# Side-chain swaps in a nanobody against an archaeal KH-domain protein

An arginine on one of the target's helices stood at the centre of the modelled site, met by all three binding loops of a 123-residue nanobody (VHH). The target was a KH-domain RNA-binding protein from Euryarchaeota, possibly ribosomal protein-like, and the sequence used may be a single domain of it.

Target sequence: MEKKRSDSGFHDLKPTIWIGKQGMSDTILDEIQNQIKVRKVIKVKWLSSVEIDPESVAAQSRTKLLQVRGRTMVLGDSKLYQ

Starting binder: EVQLVESGGGVVQPGGSLRLSCAASGFTISDYDMYWYRQAAGIERELIASILPDGFKLYVDSVKGRFTISRDNSENTMYLQMNSLRAEDTGLYYCAALKLILGSRYGGVLYYWGQGTLVTVSS

Structure prediction before any mutation:
């Protein structure tokens, strides 16, 4: 069952994780998992010079990929979003 | 000195409504992630709704469409409007506040909790 809750309004959600020139790292994955545990939904942004695969980030962090727009992605808690 | 004080709980019939309040002192609620949790007897606390500093709101499926979270920054108070109440909504309702600190091992360092307000939905 697909429920429409606040997930269609992600523009109000500000980024809280920024992926810089060094790209993905275990530190960034840990931060994603920590923030998801608390907030359930987060927005991650990355520099234009960095190549990021949002599906890979969601898989590695064990989160659900909810949106990709430009150089941002929205990740959600897997239990809350299926 | 930080305090969160919940109020507005009570006994209500199925289908009824209640409005809970969470009055905060010692910090400004608009700077914090604000949460409502509930706990039924013998069960761990569960998140039911949240409102972030930027106004982003989240509800769990079991309360979506029935509960509305809001805040009044001038009163430093968060609210939970609960409509169409069911027996399964019975429990102790807590408000909580957290300030997200980037780079923290756990995504946040300060949790403030209220004492809880009891909601009983019974015929």
């Amino acid at each position: 069952m697909e429920k429409k809750r606040s997930d269609s309004g992600f523009h109000d959600l500000k980024p809280t994780i920024w992926i810089g020139k060094q790209g993905m790292s275990d530190t960034i994955l840990d931060e994603i998992q920590n923030q998801i545990k608390v907030r359930k939904v987060i927005k991650v942004k990355w520099l234009s010079s960095v190549e990021i695969d949002p599906e890979s980030v969601a898989a590695q962090s064990r989160t659900k990929l909810l949106q990709v727009r430009g150089r941002t992605m929205v990740l959600g808690d897997s239990k809350l979003y299926q | 000195e930080v305090q969160l004080v919940e109020s507005g709980g009570g006994v209500v019939q199925p289908g009824g409504s209640l409005r809970l309040s969470c009055a905060a002192s010692g910090f400004t609620i608009s700077d914090y992630d604000m949460y409502w949790y509930r706990q039924a007897a013998g069960i761990e606390r569960e998140l039911i709704a949240s409102i972030l500093p930027d106004g982003f709101k989240l509800y769990v499926d079991s309360v979506k469409g029935r509960f509305t979270i809001s805040r009044d920054n001038s009163e430093n108070t968060m609210y939970l409007q609960m409509n169409s109440l069911r027996a399964e909504d019975t429990g102790l309702y807590y408000c909580a506040a957290l300030k997200l600190i980037l780079g923290s091992r756990y995504g946040g360092v300060l949790y403030y909790w209220g004492q809880g307000t009891l909601v009983t939905v019974s015929s």

All structures and binding effects described here were inferred by computation, not measured.

In the starting model, that arginine, Arg39, formed a salt bridge with binder Asp33 in CDR1 and lay against Leu52 in CDR2 and Leu100 in CDR3. Elsewhere, CDR2 covered the target's Phe10, Leu13, Lys14 and Val41, while CDR3 reached its Thr16, Gln35 and Val38.

## 1. D54N

Our model estimated that D54N, in CDR2, greatly diminished binding relative to the starting design. Binder Asp54 had rested against target Lys14, and the variant could not be placed on the target with confidence. Asparagine is nearly the same shape as aspartate but neutral, which suggested that a negative charge beside the lysine mattered.

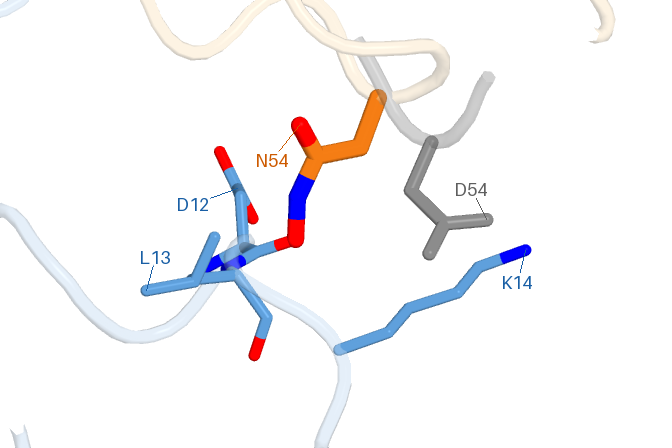
The D54N swap with target Asp12, Leu13 and Lys14, showing the old side chain in gray, the new one in orange and target residues in blue. Only one of the repeated predictions is pictured each time, with dashes for its possible hydrogen bonds; the discussion ignores those that don't recur across predictions.

## 2. R105Y

Predicted binding, given R105Y in CDR3, stayed about level. Binder Arg105 had no consistent partner, whereas the tyrosine lay against target Thr27 and Ile28, and binder Asp54 picked up a contact with target Asp12. An aromatic ring suits the aliphatic surfaces of threonine and isoleucine, but the added contacts brought no evident advantage, and the swap was not kept.

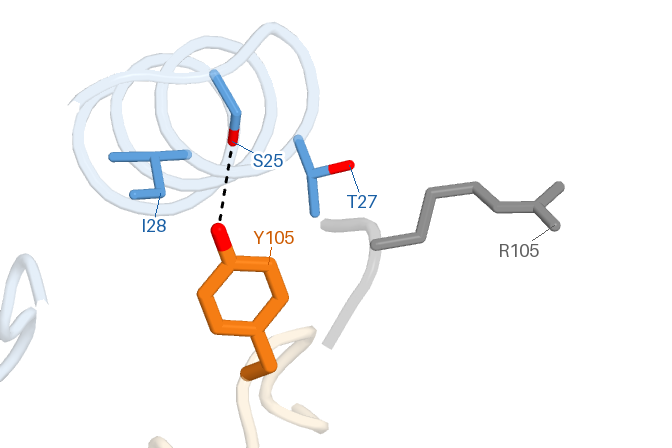
R105Y with target Ser25, Thr27 and Ile28, the old binder superimposed on the new pose.

## 3. F56R

With F56R in place, the binder appeared in the model to fall far short of the best design so far. Phe56, in CDR2, had nestled against target Phe10, Leu13 and Val41, and no reliable pose emerged for the arginine variant. This nonpolar patch probably offered a charged group little in exchange for the water it would have to shed.

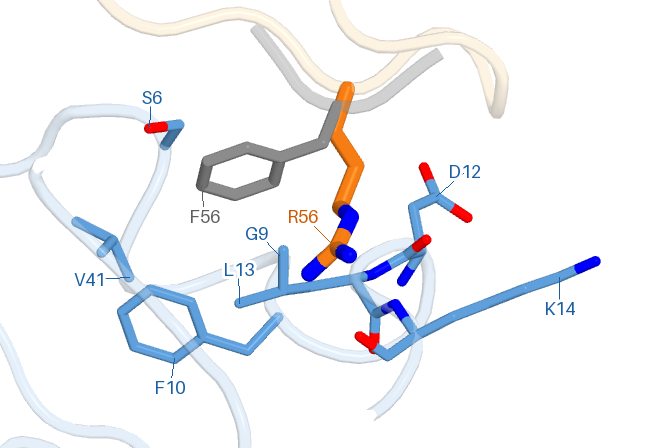
F56R overlaid on the earlier pose, with target residues including Phe10, Leu13 and Val41.

## 4. G107V

The calculations indicated that G107V, in CDR3, sharply weakened binding. Binder Gly107 had made no lasting contact with the target, and the variant's placement was uncertain, so contacts did not explain the loss. Glycine can adopt backbone angles that are unfavorable for a β-branched valine, and the loop's shape may have depended on that freedom.

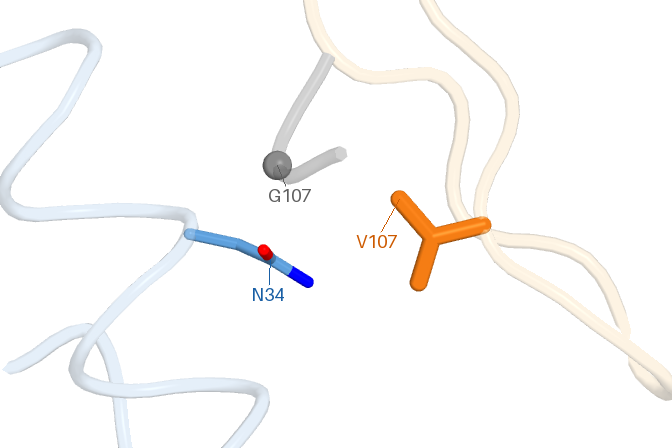
G107V overlaid on the earlier pose, with target Asn34.

## 5. D33R

Computed binding, given D33R in CDR1, dropped steeply. The swap removed the carboxylate that had paired with target Arg39, and the model found no convincing arrangement for the complex. A longer, positively charged side chain facing the arginine would be expected to turn attraction into repulsion and perhaps crowd the site as well.

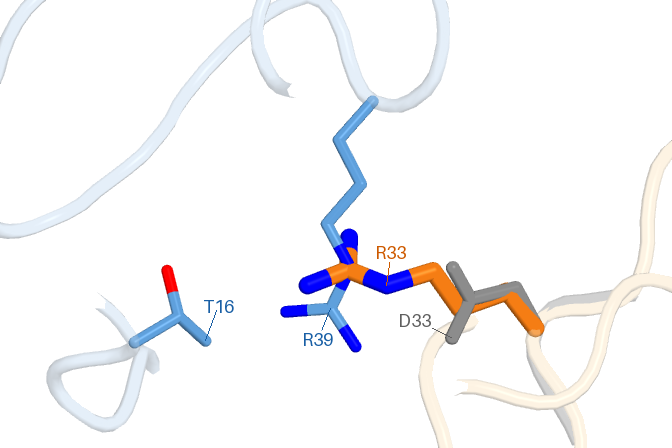
D33R overlaid on the earlier pose, with target Thr16 and Arg39.

## 6. K57S

Carrying K57S, the binder was predicted to underperform the best design so far. Lys57 sat in CDR2 between two interface residues, Phe56 and Leu58, but had no regular target partner itself. The serine variant lacked a well-defined pose, and the contacts gave no reason for the decline. An indirect effect on the loop was possible.

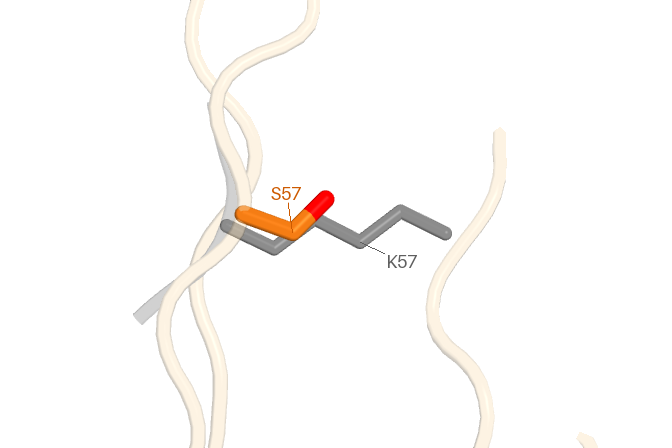
The K57S swap, with no target residue near enough to be drawn.

## 7. L52D

Our model estimated that L52D, in CDR2, severely reduced binding. Binder Leu52 had leaned on target Arg39, and the variant did not settle into a dependable position. Aspartate might seem a natural partner for arginine, but arginine also offers an aliphatic stem and a flat face for nonpolar contact. The swap probably gave up that contact while putting another negative charge near binder Asp33 and Asp54.

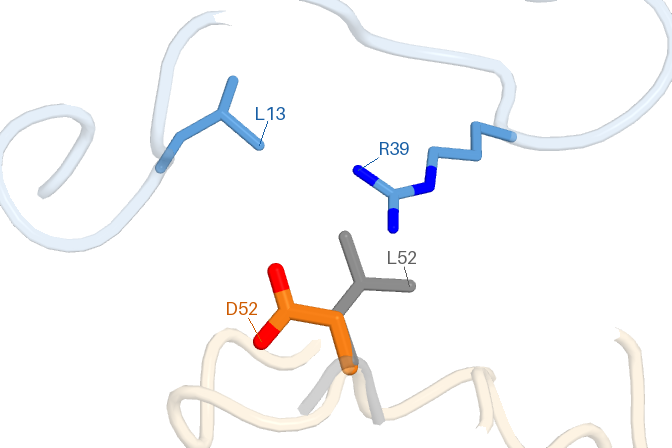
L52D overlaid on the earlier pose, with target Leu13 and Arg39.

## 8. L100K

Modelled binding, given L100K in CDR3, fell markedly. Binder Leu100 had sat against Gln35 and Arg39, about one turn apart on a target helix, whereas the lysine variant could not be positioned reliably. Lysine lacks leucine's branched, nonpolar end and would bring a positive charge toward Arg39, and either could have contributed.

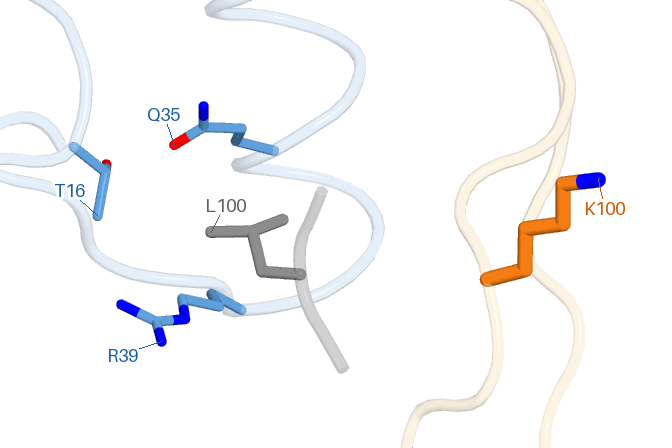
L100K overlaid on the earlier pose, with target Thr16, Gln35 and Arg39.

## 9. L100Q

With L100Q in place, the binder appeared by computation to trail the best design so far by a wide margin. No trustworthy pose showed what became of the leucine's contacts with target Gln35 and Arg39. Because glutamine is neutral, charge repulsion could not account for both swaps at this position. The simpler inference was that the site favored leucine's nonpolar character and shape.

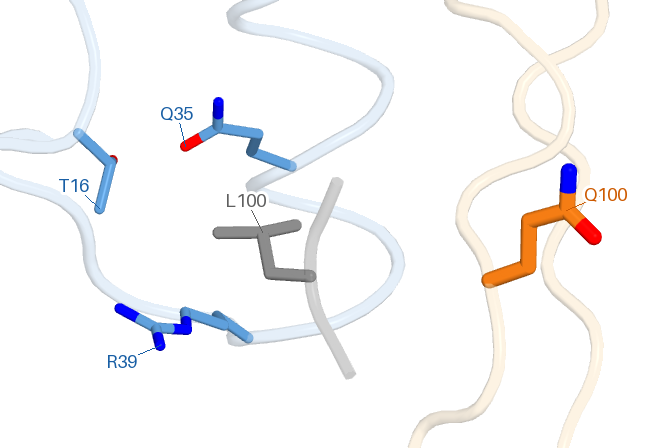
L100Q overlaid on the earlier pose, with target Thr16, Gln35 and Arg39.

## 10. Y111I

The model suggested that Y111I, late in CDR3, diminished binding. Binder Tyr111 had not engaged the target consistently, and the variant's orientation was unresolved, leaving no direct explanation. The tyrosine may have supported the loop in a way that the smaller, β-branched isoleucine could not.

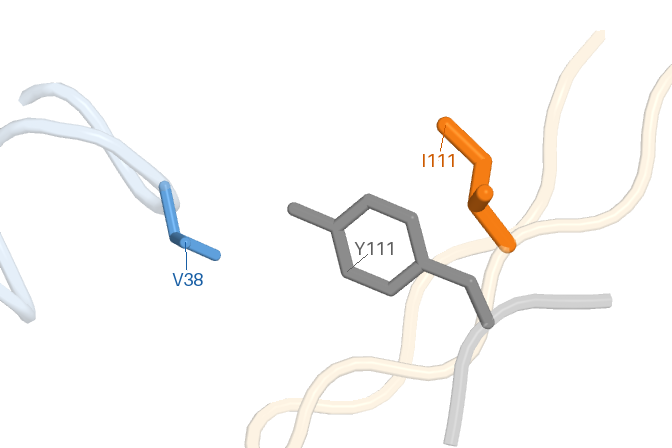
The Y111I swap with target Val38.

## 11. K57T

Expected binding, given K57T in CDR2, remained essentially unchanged. Where the lysine had no stable partner, Thr57 hydrogen-bonded with target Ser8 through both backbone and side-chain groups, and binder Arg105 gained a salt bridge to target Asp30. Such polar bonds compete with water and may have yielded little net benefit. Threonine was tolerated where serine had not been, perhaps because its branching better preserved the local backbone. The starting design remained the best design so far.

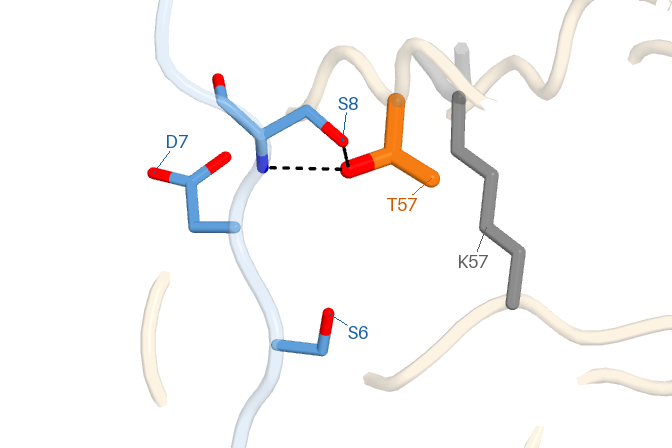
The K57T swap with target Ser6, Asp7 and Ser8.

## 12. D33E

With D33E in CDR1, the binder was predicted to bind much more weakly than the best design so far. Glutamate retained the charge with which Asp33 had paired with target Arg39, yet the variant had no clear binding geometry. Together with D33R, this suggested that the position had little room for a longer side chain. A single added methylene may have pushed the carboxylate out of register.

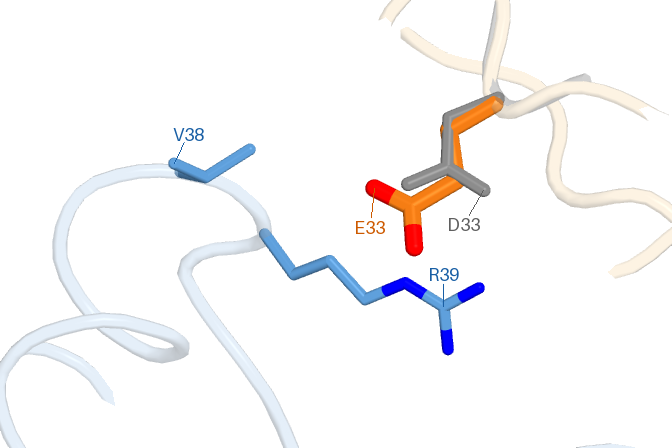
D33E overlaid on the earlier pose, with target Val38 and Arg39.

## 13. Y111F

Our model estimated that Y111F, in CDR3, lowered binding. The tyrosine had no persistent target contact to lose, and the variant could not be docked with assurance, so the cause remained open. Phenylalanine keeps the ring but, like isoleucine, lacks the hydroxyl. That group may therefore have served some role within the binder.

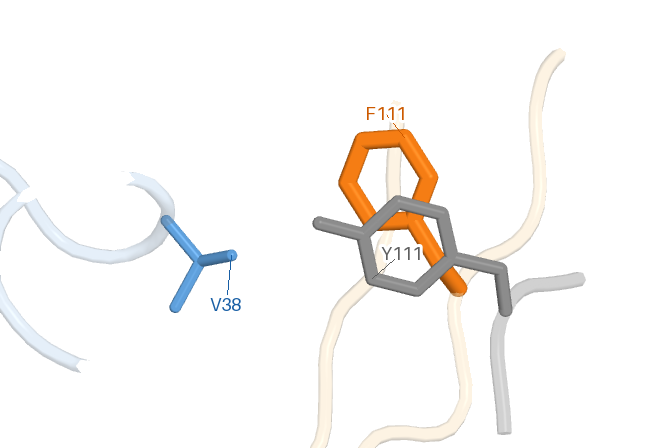
The Y111F swap with target Val38.

## 14. R105K

Predicted binding, given R105K in CDR3, rose. Binder Arg105 had lacked a steady partner, and Lys105 only grazed target Asn34, while binder Leu58 in CDR2 gained a contact with target Val41. Lysine keeps the positive charge in a smaller end group, which may have let the binder seat a little differently, although these modest contact changes did not fully explain the gain. The variant became the best design so far, and R105K was carried forward.

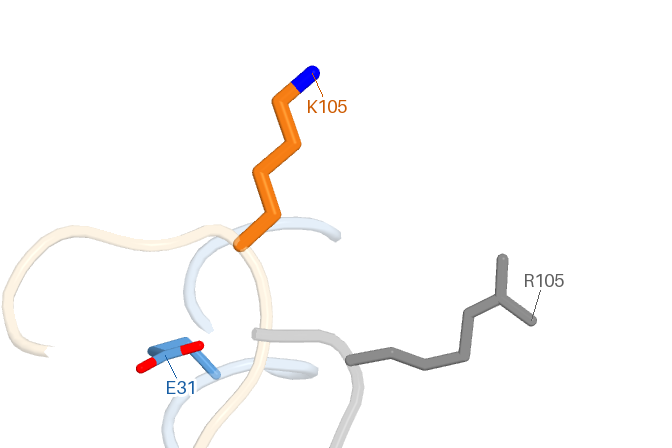
R105K with target Glu31, the old binder superimposed on the new pose.

## 15. L100K

With L100K added to the R105K design, the binder appeared in the model to lag far behind the best design so far. In this background, binder Leu100 had touched target Thr16 as well as Gln35 and Arg39, and lysine again left the pose undetermined. The repeated result supported the inference that this surface suited a nonpolar side chain, even though the residues forming it were polar or charged.

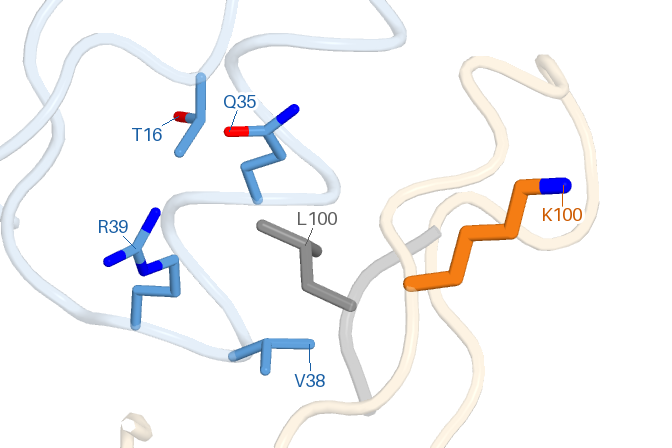
The L100K swap with target Thr16, Gln35, Val38 and Arg39.

## 16. G108K

The calculations indicated that G108K, in CDR3, greatly reduced binding. Binder Gly108 had only brushed target Val38, and the variant produced no credible complex. So slight a contact hardly explained so large a loss. As at neighboring Gly107, a side chain may have disturbed a loop conformation that glycine allowed, though an effect of the added charge could not be excluded.

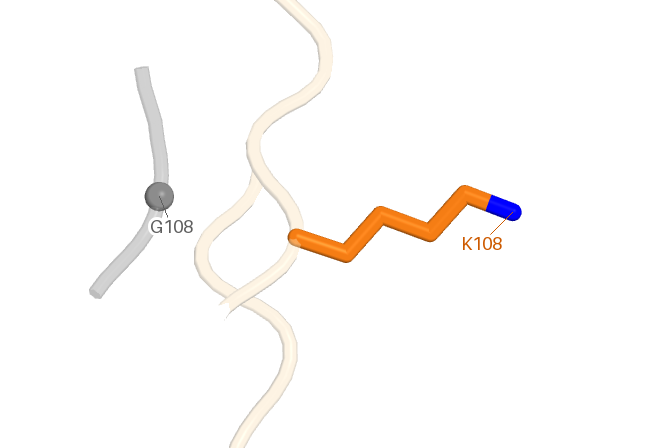
G108K overlaid on the earlier pose, with no target residue near enough to be drawn.

## 17. F56T

Computed binding, given F56T in CDR2, dropped sharply. The ring of binder Phe56 had spanned target Phe10, Asp12, Leu13 and Val41, and the threonine variant's position was left in doubt. Threonine is uncharged, but small and partly polar. Taken with F56R, the result suggested that this patch called for a side chain both large and hydrophobic.

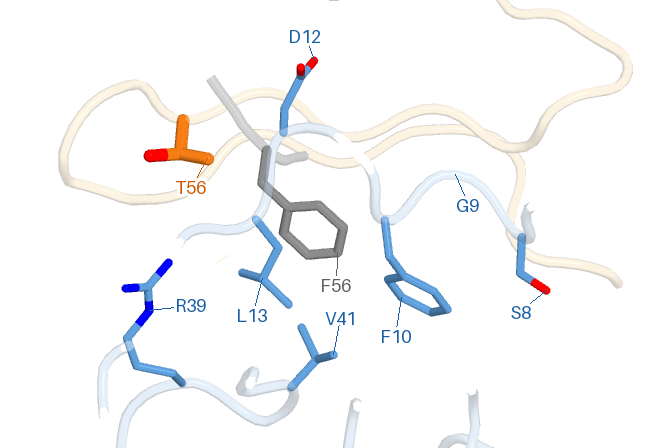
The F56T swap with target residues including Phe10, Asp12, Leu13 and Val41.

## 18. D54E

With D54E in CDR2, the binder was predicted to outbind the best design so far by a large margin. Binder Asp54 had lain against target Asp12 and Lys14 and hydrogen-bonded to the Lys14 backbone. Glu54 kept both the hydrogen bond and the contact with Lys14 but no longer rested on Asp12.

The longer side chain may have held its negative charge more favorably near the lysine and away from the target's aspartate. Relief of repulsion alone seemed insufficient, since neutral asparagine would also have provided it and had fared far worse. The swap was kept.

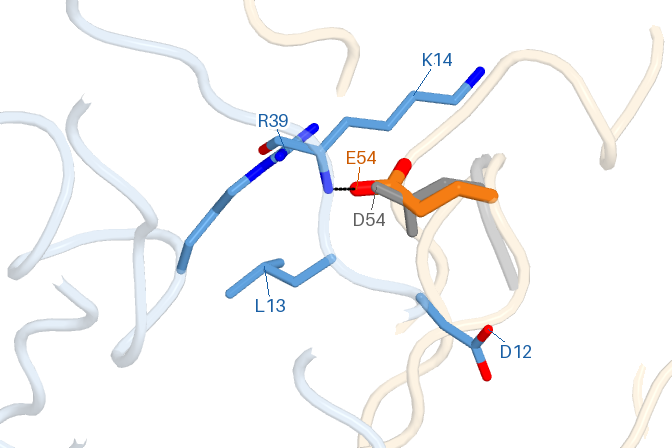
The D54E swap with target Asp12, Leu13, Lys14 and Arg39.

## The resulting design and the target's preferences

The best design overall was D54E+R105K. It was predicted to bind far better than the starting nanobody, with moderate confidence in the modelled interface.

Final binder: EVQLVESGGGVVQPGGSLRLSCAASGFTISDYDMYWYRQAAGIERELIASILPEGFKLYVDSVKGRFTISRDNSENTMYLQMNSLRAEDTGLYYCAALKLILGSKYGGVLYYWGQGTLVTVSS

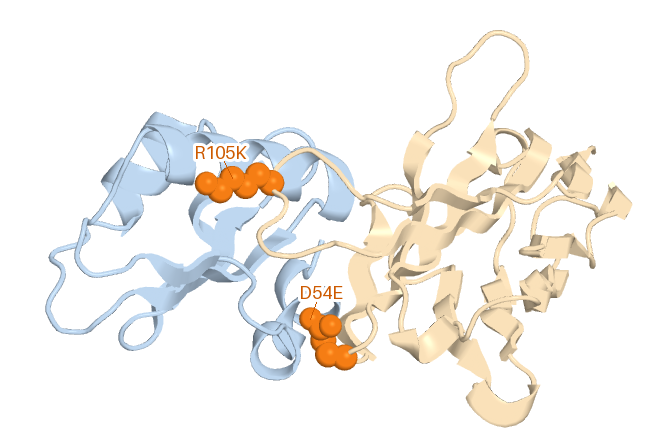
The whole final complex, with the target in pale blue, the binder in pale orange and the side chains that differ from the start as orange spheres.

The predictions favored a binder that enclosed target Arg39 with a short acidic side chain, Asp33, and nonpolar ones, Leu52 and Leu100. They also favored a large hydrophobic ring, Phe56, over the target's Phe10, Leu13 and Val41, and an acid beside target Lys14, with glutamate preferred at binder position 54. The best length for an acid thus depended on its setting, as the same aspartate-to-glutamate swap had opposite computed effects at positions 33 and 54.

Further nonpolar residues completed the final interface: binder Leu47 on target Lys40, Leu58 on Val41, Val60 on Leu80, Leu98 on Val38, and Leu102 on Thr16 and Trp18. These were never varied, so their importance was untested. At binder positions with little or no direct contact, the models preferred lysine at 105, glycine at 107 and 108, tyrosine at 111, and lysine or threonine over serine at 57.

The predictions argued against lengthening or reversing the charge of binder Asp33, neutralizing position 54, putting polar or charged side chains at 52, 56 or 100, and adding bulk at 107 or 108. Extra contacts at the edge of the site were not in themselves enough to improve predicted binding.